# Binding a Polaribacter lipocalin with a loop and a paired strand

The target was a lipocalin family protein from Polaribacter, possibly a single domain of it. Its binding site lay mostly on β-strands, offering backbone groups for strand pairing beside a cluster of aromatic and aliphatic side chains.

Target sequence: MKKTLILVVLLVVSFSCTNSMEDPIEVVPPVVVTSPVIGEWKLISITAMGQNFINDCKSKDKIEVRTNKTFTITNHFEDNNCAIQTSSGTWRDNLNSTFNFSVAGDTQVFTLTSDNLLTFSFQQESETIVYSYQK

Starting minibinder, 74 residues: SKKREIEIEIYVPAEEGEPFIPGERPPAAQRAIDAVVKEVEEELGEELEVETEIIVLEEDGKPVYLIRLKLRPR

Modelled complex:
Amino acid sequence: MKKTLILVVLLVVSFSCTNSMEDPIEVVPPVVVTSPVIGEWKLISITAMGQNFINDCKSKDKIEVRTNKTFTITNHFEDNNCAIQTSSGTWRDNLNSTFNFSVAGDTQVFTLTSDNLLTFSFQQESETIVYSYQK
Amino acid sequence: SKKREIEIEIYVPAEEGEPFIPGERPPAAQRAIDAVVKEVEEELGEELEVETEIIVLEEDGKPVYLIRLKLRPR
Repeated sequence: MKKTLILVVLLVVSFSCTNSMEDPIEVVPPVVVTSPVIGEWKLISITAMGQNFINDCKSKDKIEVRTNKTFTITNHFEDNNCAIQTSSGTWRDNLNSTFNFSVAGDTQVFTLTSDNLLTFSFQQESETIVYSYQK
Repeated sequence: SKKREIEIEIYVPAEEGEPFIPGERPPAAQRAIDAVVKEVEEELGEELEVETEIIVLEEDGKPVYLIRLKLRPR
């Protein structure tokens, strides 16, 4: 455990104090990116062929999207006890209502279709599967 | 039920070209789970209840699946 590292972080904050327009008390944090995708998104539907295939396990699925450009997906599968799968990665706002969500070098594109509806889709054989999440 | 629980942790690299699809279970992880469960069922001579947790990690820019299994006799 490195208590010294914690003190160094606190000293950086201390350099931010007092008295001028260039003073670090002037809050120019790196702008934490504000984005409509930030928040907690709950899975509300999995649609194919106009039908919703969500179940009790999948209804617990969520995506937490954070201001530090990370996200965590928590999935539940219809194994006996709603088996849990978690994935974490980074996101980018493309500034066109689409968002790149990347895990381990793989990227999937999400679309914000309204203020509180986030979707992605993929092809399985000749069917389009759409996951829809709501804030 | 409360008395015996076998806990197994495995690390499985993604197969080449295997995409990460949000909301879906990776095929390589599922194959590894199936193989381990079968091995333990054969060794014990009985069917097991399986609880599964998968954490998708990254190693050298590639997905790696950390799989935690809890196995109990039925």

All structures and binding effects described here were predicted by a model, and none was measured.

The binder's second strand paired with the target through backbone hydrogen bonds from its Thr52, Ile54 and Val56 to target Ile84 and Thr86. A binder loop, Phe20 to Arg25, lay against target residues including Phe77, Val103, Phe110, Phe120, Phe122 and Tyr131.

All substitutions were in the binder. Each mutant was made from, and compared with, the current lead, the best design up to that point.

## Glu58→Ser and Lys62→Glu

Glu58, on the second strand, rested against target Ala104, which Lys62 on the third strand only grazed. The double mutant scored about level with the starting design and was not kept. Both contacts persisted, suggesting that neither original charge was essential, although opposing effects could have cancelled.

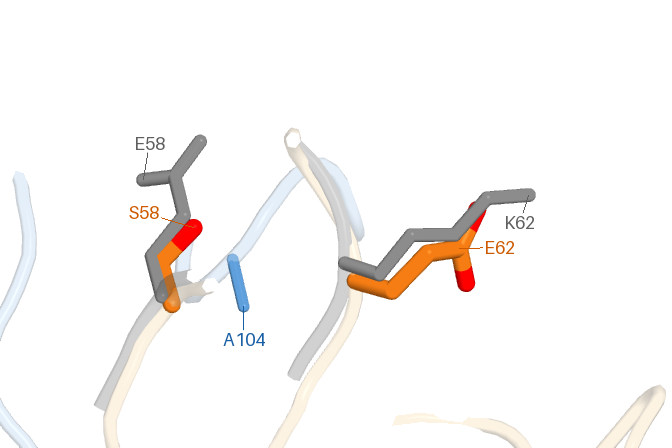
Glu58→Ser and Lys62→Glu beside target Ala104, with old side chains gray, new ones orange and the target residue blue. Throughout, dashed lines are the polar contacts of just the one model drawn; the text goes by what most predictions agree on, which may be fewer bonds.

## Ile55→Leu and Glu58→Tyr

Ile55 lightly touched target Thr86, while Glu58 lay against target Ala104. Predicted affinity was lower. Leu55 sat more firmly on Thr86 and Tyr58 hydrogen-bonded to the Ala104 backbone, but binder Val56 lost its pairing with Thr86 and its contact with target Ser87, and binder Phe20 lost its backbone bond to target Gln108. These losses may have outweighed the gains.

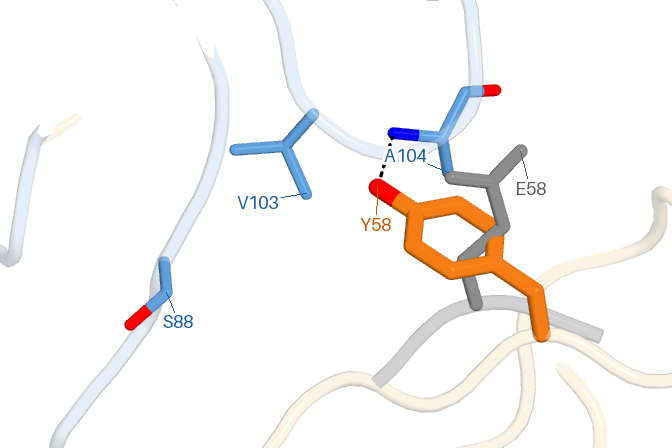
Glu58→Tyr with target Ser88, Val103 and Ala104.

## Glu58→Trp

Tryptophan alone replaced the glutamate beside target Ala104. The mutant scored below the current lead. Trp58 still contacted Ala104, so the large ring apparently added bulk without finding another steady partner.

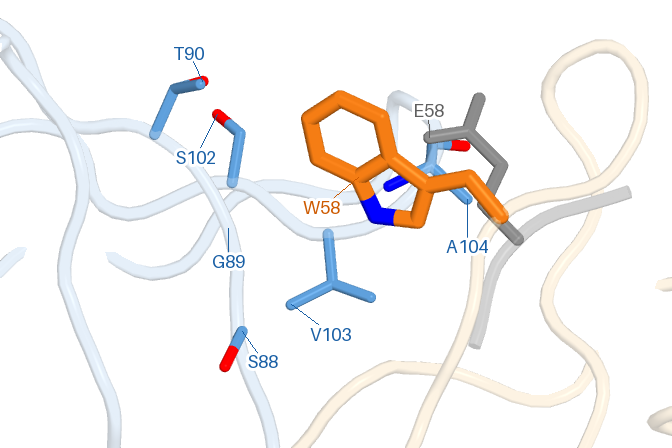
Glu58→Trp with target residues including Ser88, Thr90, Ser102 and Ala104.

## Glu58→Asp

The same side chain against target Ala104 was shortened by one methylene, keeping its charge. This substitution was computed to be favorable, and the mutant became the current lead. Asp58 held the contact, while binder Phe20 gained packing against target Thr107 and binder Pro22 a backbone hydrogen bond to target Asn75. A shorter residue may have let the binder settle more comfortably.

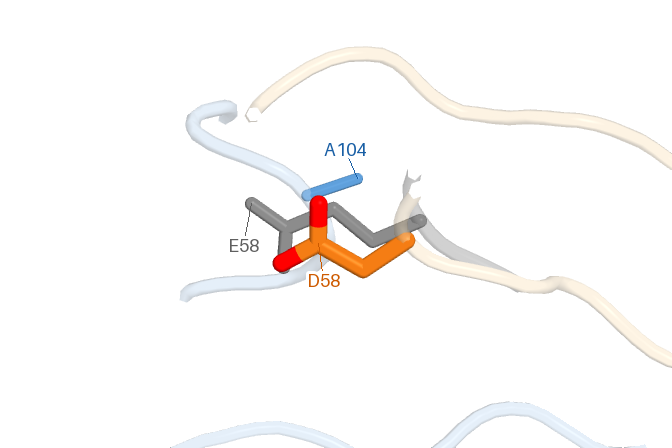
Glu58→Asp beside target Ala104, with the old binder overlaid on the new pose.

## Tyr11→Glu

Tyr11, on the first strand, had no persistent target contact. The mutant came out behind in the prediction. Glu11 made none either, yet backbone bonds from binder Ile54 to target Ile84 and from binder Val56 to target Thr86 disappeared. The tyrosine may have supported the sheet that presents the pairing strand.

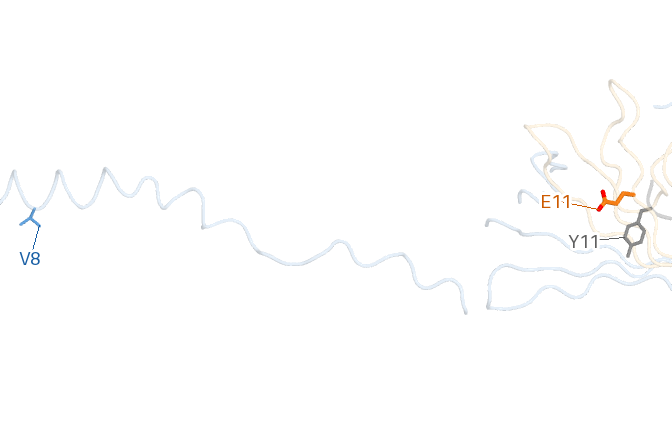
Tyr11→Glu with target Val8.

## Leu57→Val

Leu57, on the second strand, brushed target Ala104. With valine, predicted affinity was lower. Val57 no longer reached the target consistently, though so faint a contact hardly explains the result.

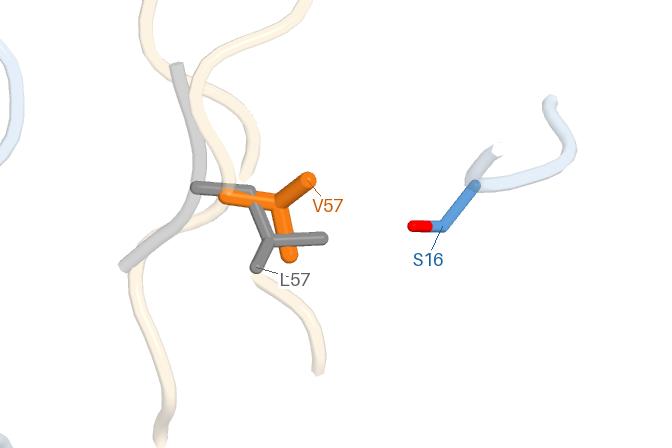
Leu57→Val with target Ser16, the old binder overlaid on the new pose.

## Glu18→Asn and Ile21→Met

In the binder loop, Glu18 skimmed target Asp106 and Ile21 nestled against target Phe120 and Phe122. The pair scored far below the current lead. Asn18 skimmed target Gln108 instead, Met21 retained both rings, and binder Glu24 lost its backbone bond to target Gln85. Flexible methionine may have braced the loop less well than branched isoleucine, but neither substitution was tested alone.

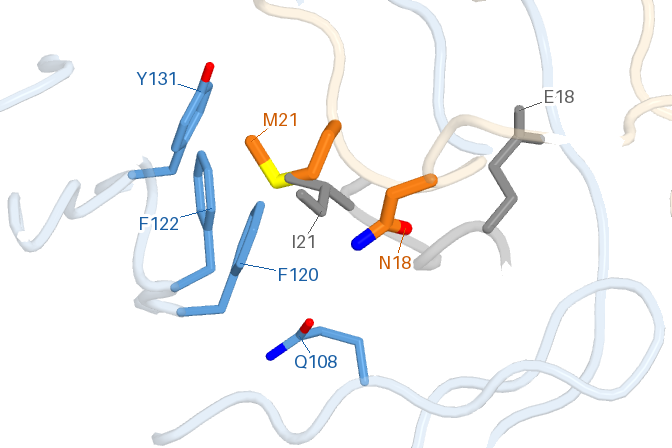
Ile21→Met and Glu18→Asn with target Gln108, Phe120, Phe122 and Tyr131.

## Ile10→Glu

Ile10, on the first strand, lacked any steady contact with the target. The mutant came out ahead in the prediction and was carried forward. Glu10 also stayed off the interface, and backbone bonds from binder Phe20 to target Gln108 and binder Pro22 to target Asn75 were lost. The contacts did not explain the gain.

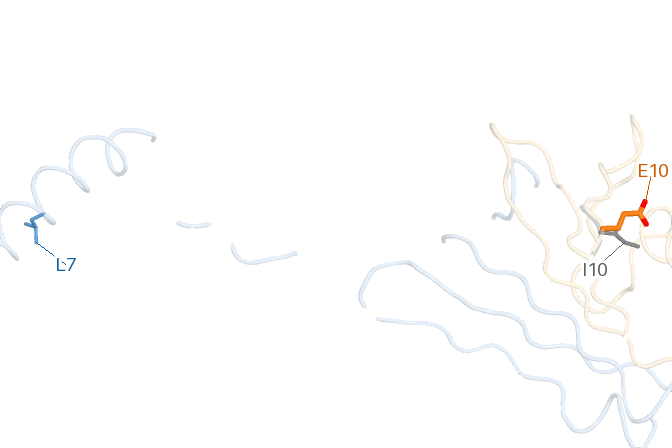
Ile10→Glu with target Leu7.

## Pro63→Ala

Pro63, on the third strand, pressed against target Ala104. Predicted affinity was higher with alanine, which joined the current lead. Ala63 only grazed Ala104, and binder Pro22 recovered its bond to target Asn75. Removing the rigid ring may have relaxed the strand or eased crowding at this target loop.

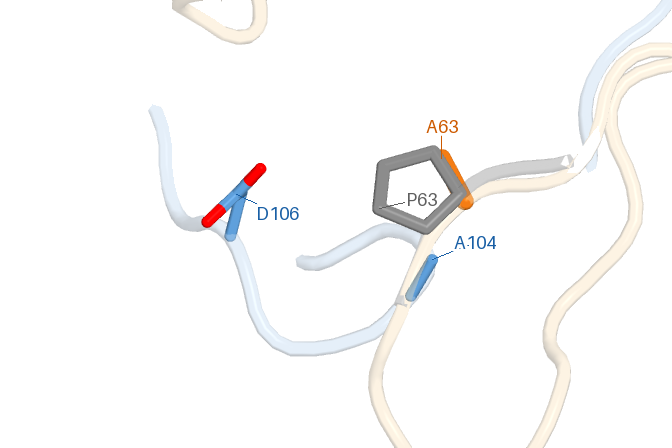
Pro63→Ala with target Ala104 and Asp106.

## Lys62→Phe

Lys62 made only glancing contact with target Ala104. The substitution was computed to be roughly neutral and was dropped. Phe62 remained just as peripheral, apparently finding little surface to cover, and binder Val50 lost contact with target Asn80.

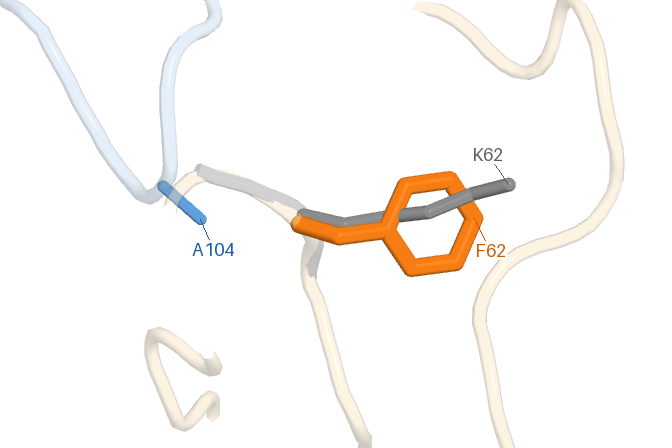
Lys62→Phe beside target Ala104.

## Ile54→Phe and Asp58→Met

Ile54 paired with target Ile84 and Thr86 and leaned on Gln85, while Asp58 met target Ala104. Together the substitutions were computed to be unfavorable. The binder shifted: Phe54 lay against target Gln85 and Ser87 but lost the Ile84 bond, Met58 stayed on Ala104, and binder Val56 lost its bond to Thr86. New hydrogen bonds formed elsewhere, but binder Asp34 approached the like-charged target Asp79. Frayed pairing and repulsion were plausible causes, attributable to neither substitution alone.

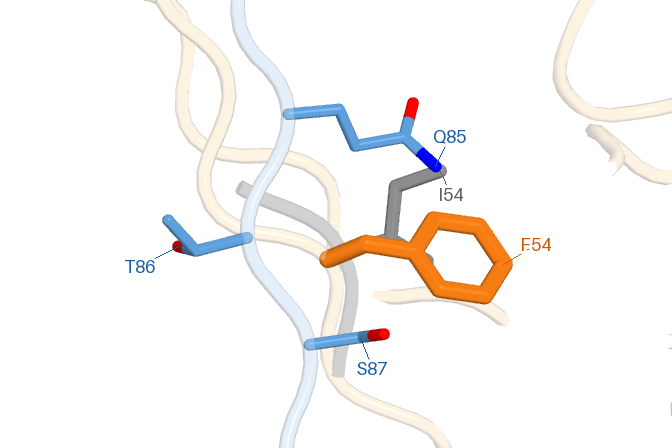
Ile54→Phe with target Gln85, Thr86 and Ser87, the old binder overlaid on the new pose.

## Lys3→Glu and Arg25→Met

Lys3 had no lasting target contact, whereas Arg25 lay on target Phe77 and formed a salt bridge with target Asp79. The mutant scored above the current lead and replaced it. Met25 kept Phe77 without the salt bridge, and Glu3 remained off the interface. Binder Glu24 gained packing against target Tyr131, although the loop's backbone bonds to target Asn75 and Gln85 were lost. Methionine suits an aromatic neighbor and is cheaper to desolvate than arginine, which may have helped, but Glu3 could also have contributed.

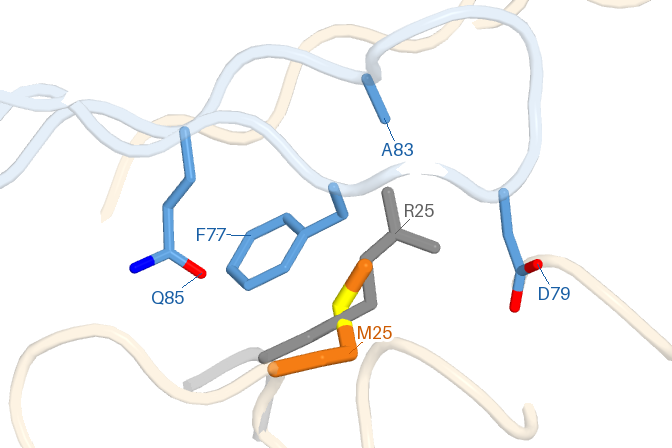
Arg25→Met with target Phe77, Asp79, Ala83 and Gln85.

## Val50→Ala

Val50, on the second strand, just reached target Asn81. Predicted affinity was essentially unchanged, so valine stayed. Ala50 formed a backbone hydrogen bond to Asn81 without evident net benefit.

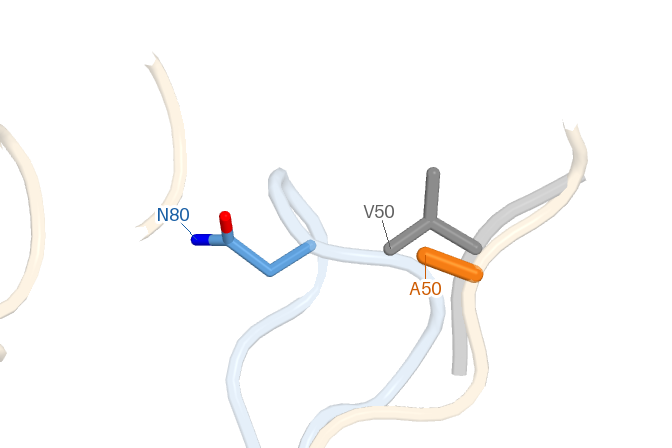
Val50→Ala beside target Asn80.

## Ile55→Thr

Ile55 had only a light contact with target Thr86. The mutant came out about even in the prediction and was set aside. Thr55 touched Thr86 just as lightly, suggesting that this position did not need a strongly hydrophobic side chain.

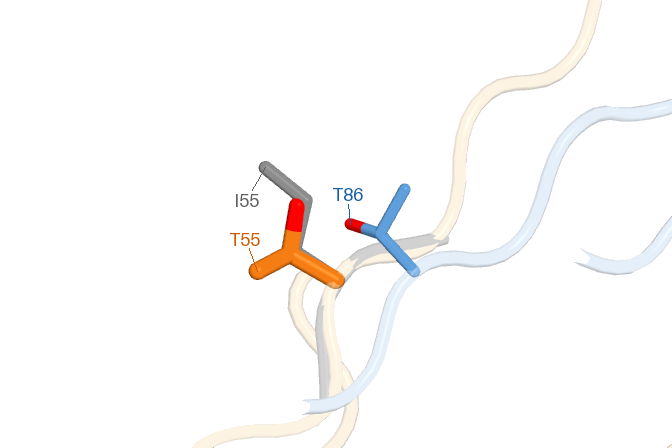
Ile55→Thr beside target Thr86.

## Pro22→Asp

Pro22, in the binder loop, sat against target Gln108, Phe110 and Phe120. Aspartate scored below it. Asp22 left those partners for target Phe122, which binder Ile21 and Glu24 ceased to contact, and Glu24 also lost its packing against target Tyr131. New contacts from binder Phe20 and Met25 did not compensate. A carboxylate probably suited the aromatic patch poorly, and proline may also have shaped the loop.

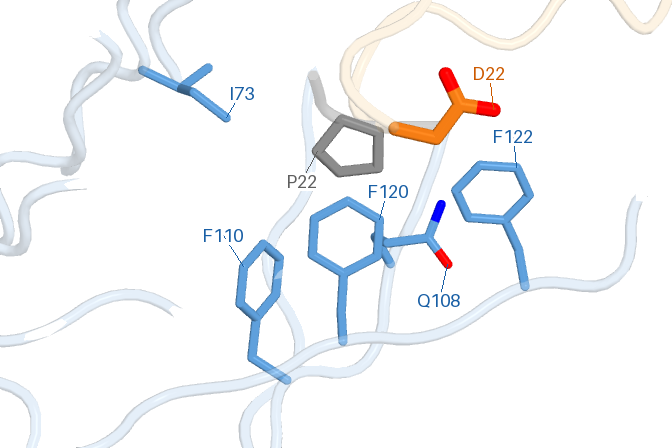
Pro22→Asp with target Ile73, Gln108, Phe110, Phe120 and Phe122.

## Gln30→Thr

Gln30, on the first helix, brushed target Asn80. The mutant scored on a par with the current lead and was not adopted. Thr30 had no steady target contact, while binder Val50 packed against Asn80 and binder Thr52 hydrogen-bonded to it, apparently an even trade.

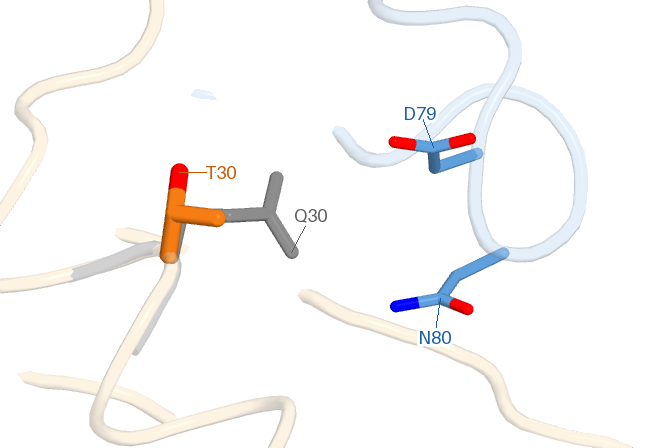
Gln30→Thr with target Asp79 and Asn80.

## The final design

The best design combined Lys3→Glu, Ile10→Glu, Arg25→Met, Glu58→Asp and Pro63→Ala. It scored far above the starting design, and its interface was predicted with confidence.

Final sequence: SKEREIEIEEYVPAEEGEPFIPGEMPPAAQRAIDAVVKEVEEELGEELEVETEIIVLDEDGKAVYLIRLKLRPR

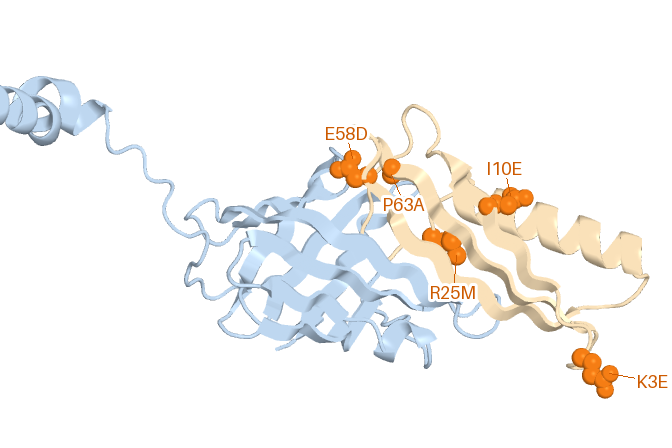
The final complex, with the target pale blue, the binder pale orange and the substituted side chains as orange spheres.

## What this target wants from a binder

The predictions favored intact backbone pairing between binder Thr52, Ile54 and Val56, all β-branched residues suited to a strand, and target Ile84 and Thr86. Every mutant that lost part of this pairing came out behind.

They also favored a largely nonpolar binder loop: Phe20 against target Val103, Ile21 against target Phe122, Pro22 against target Phe110 and Phe120, and Met25, tested only alongside Glu3, against target Phe77. Polar anchoring came from the binder's Gly23 backbone, bonded to target Lys58 and Tyr131, and from its Glu24, also bonded to Tyr131. The salt bridge to target Asp79 appeared dispensable.

Near target Ala104, the predictions preferred compact residues at binder positions 58 and 63, and away from the interface they preferred glutamate at 10. They disfavored bulk at 58, aspartate at 22, valine at 57, glutamate at 11 and, most strongly, Asn18 combined with Met21.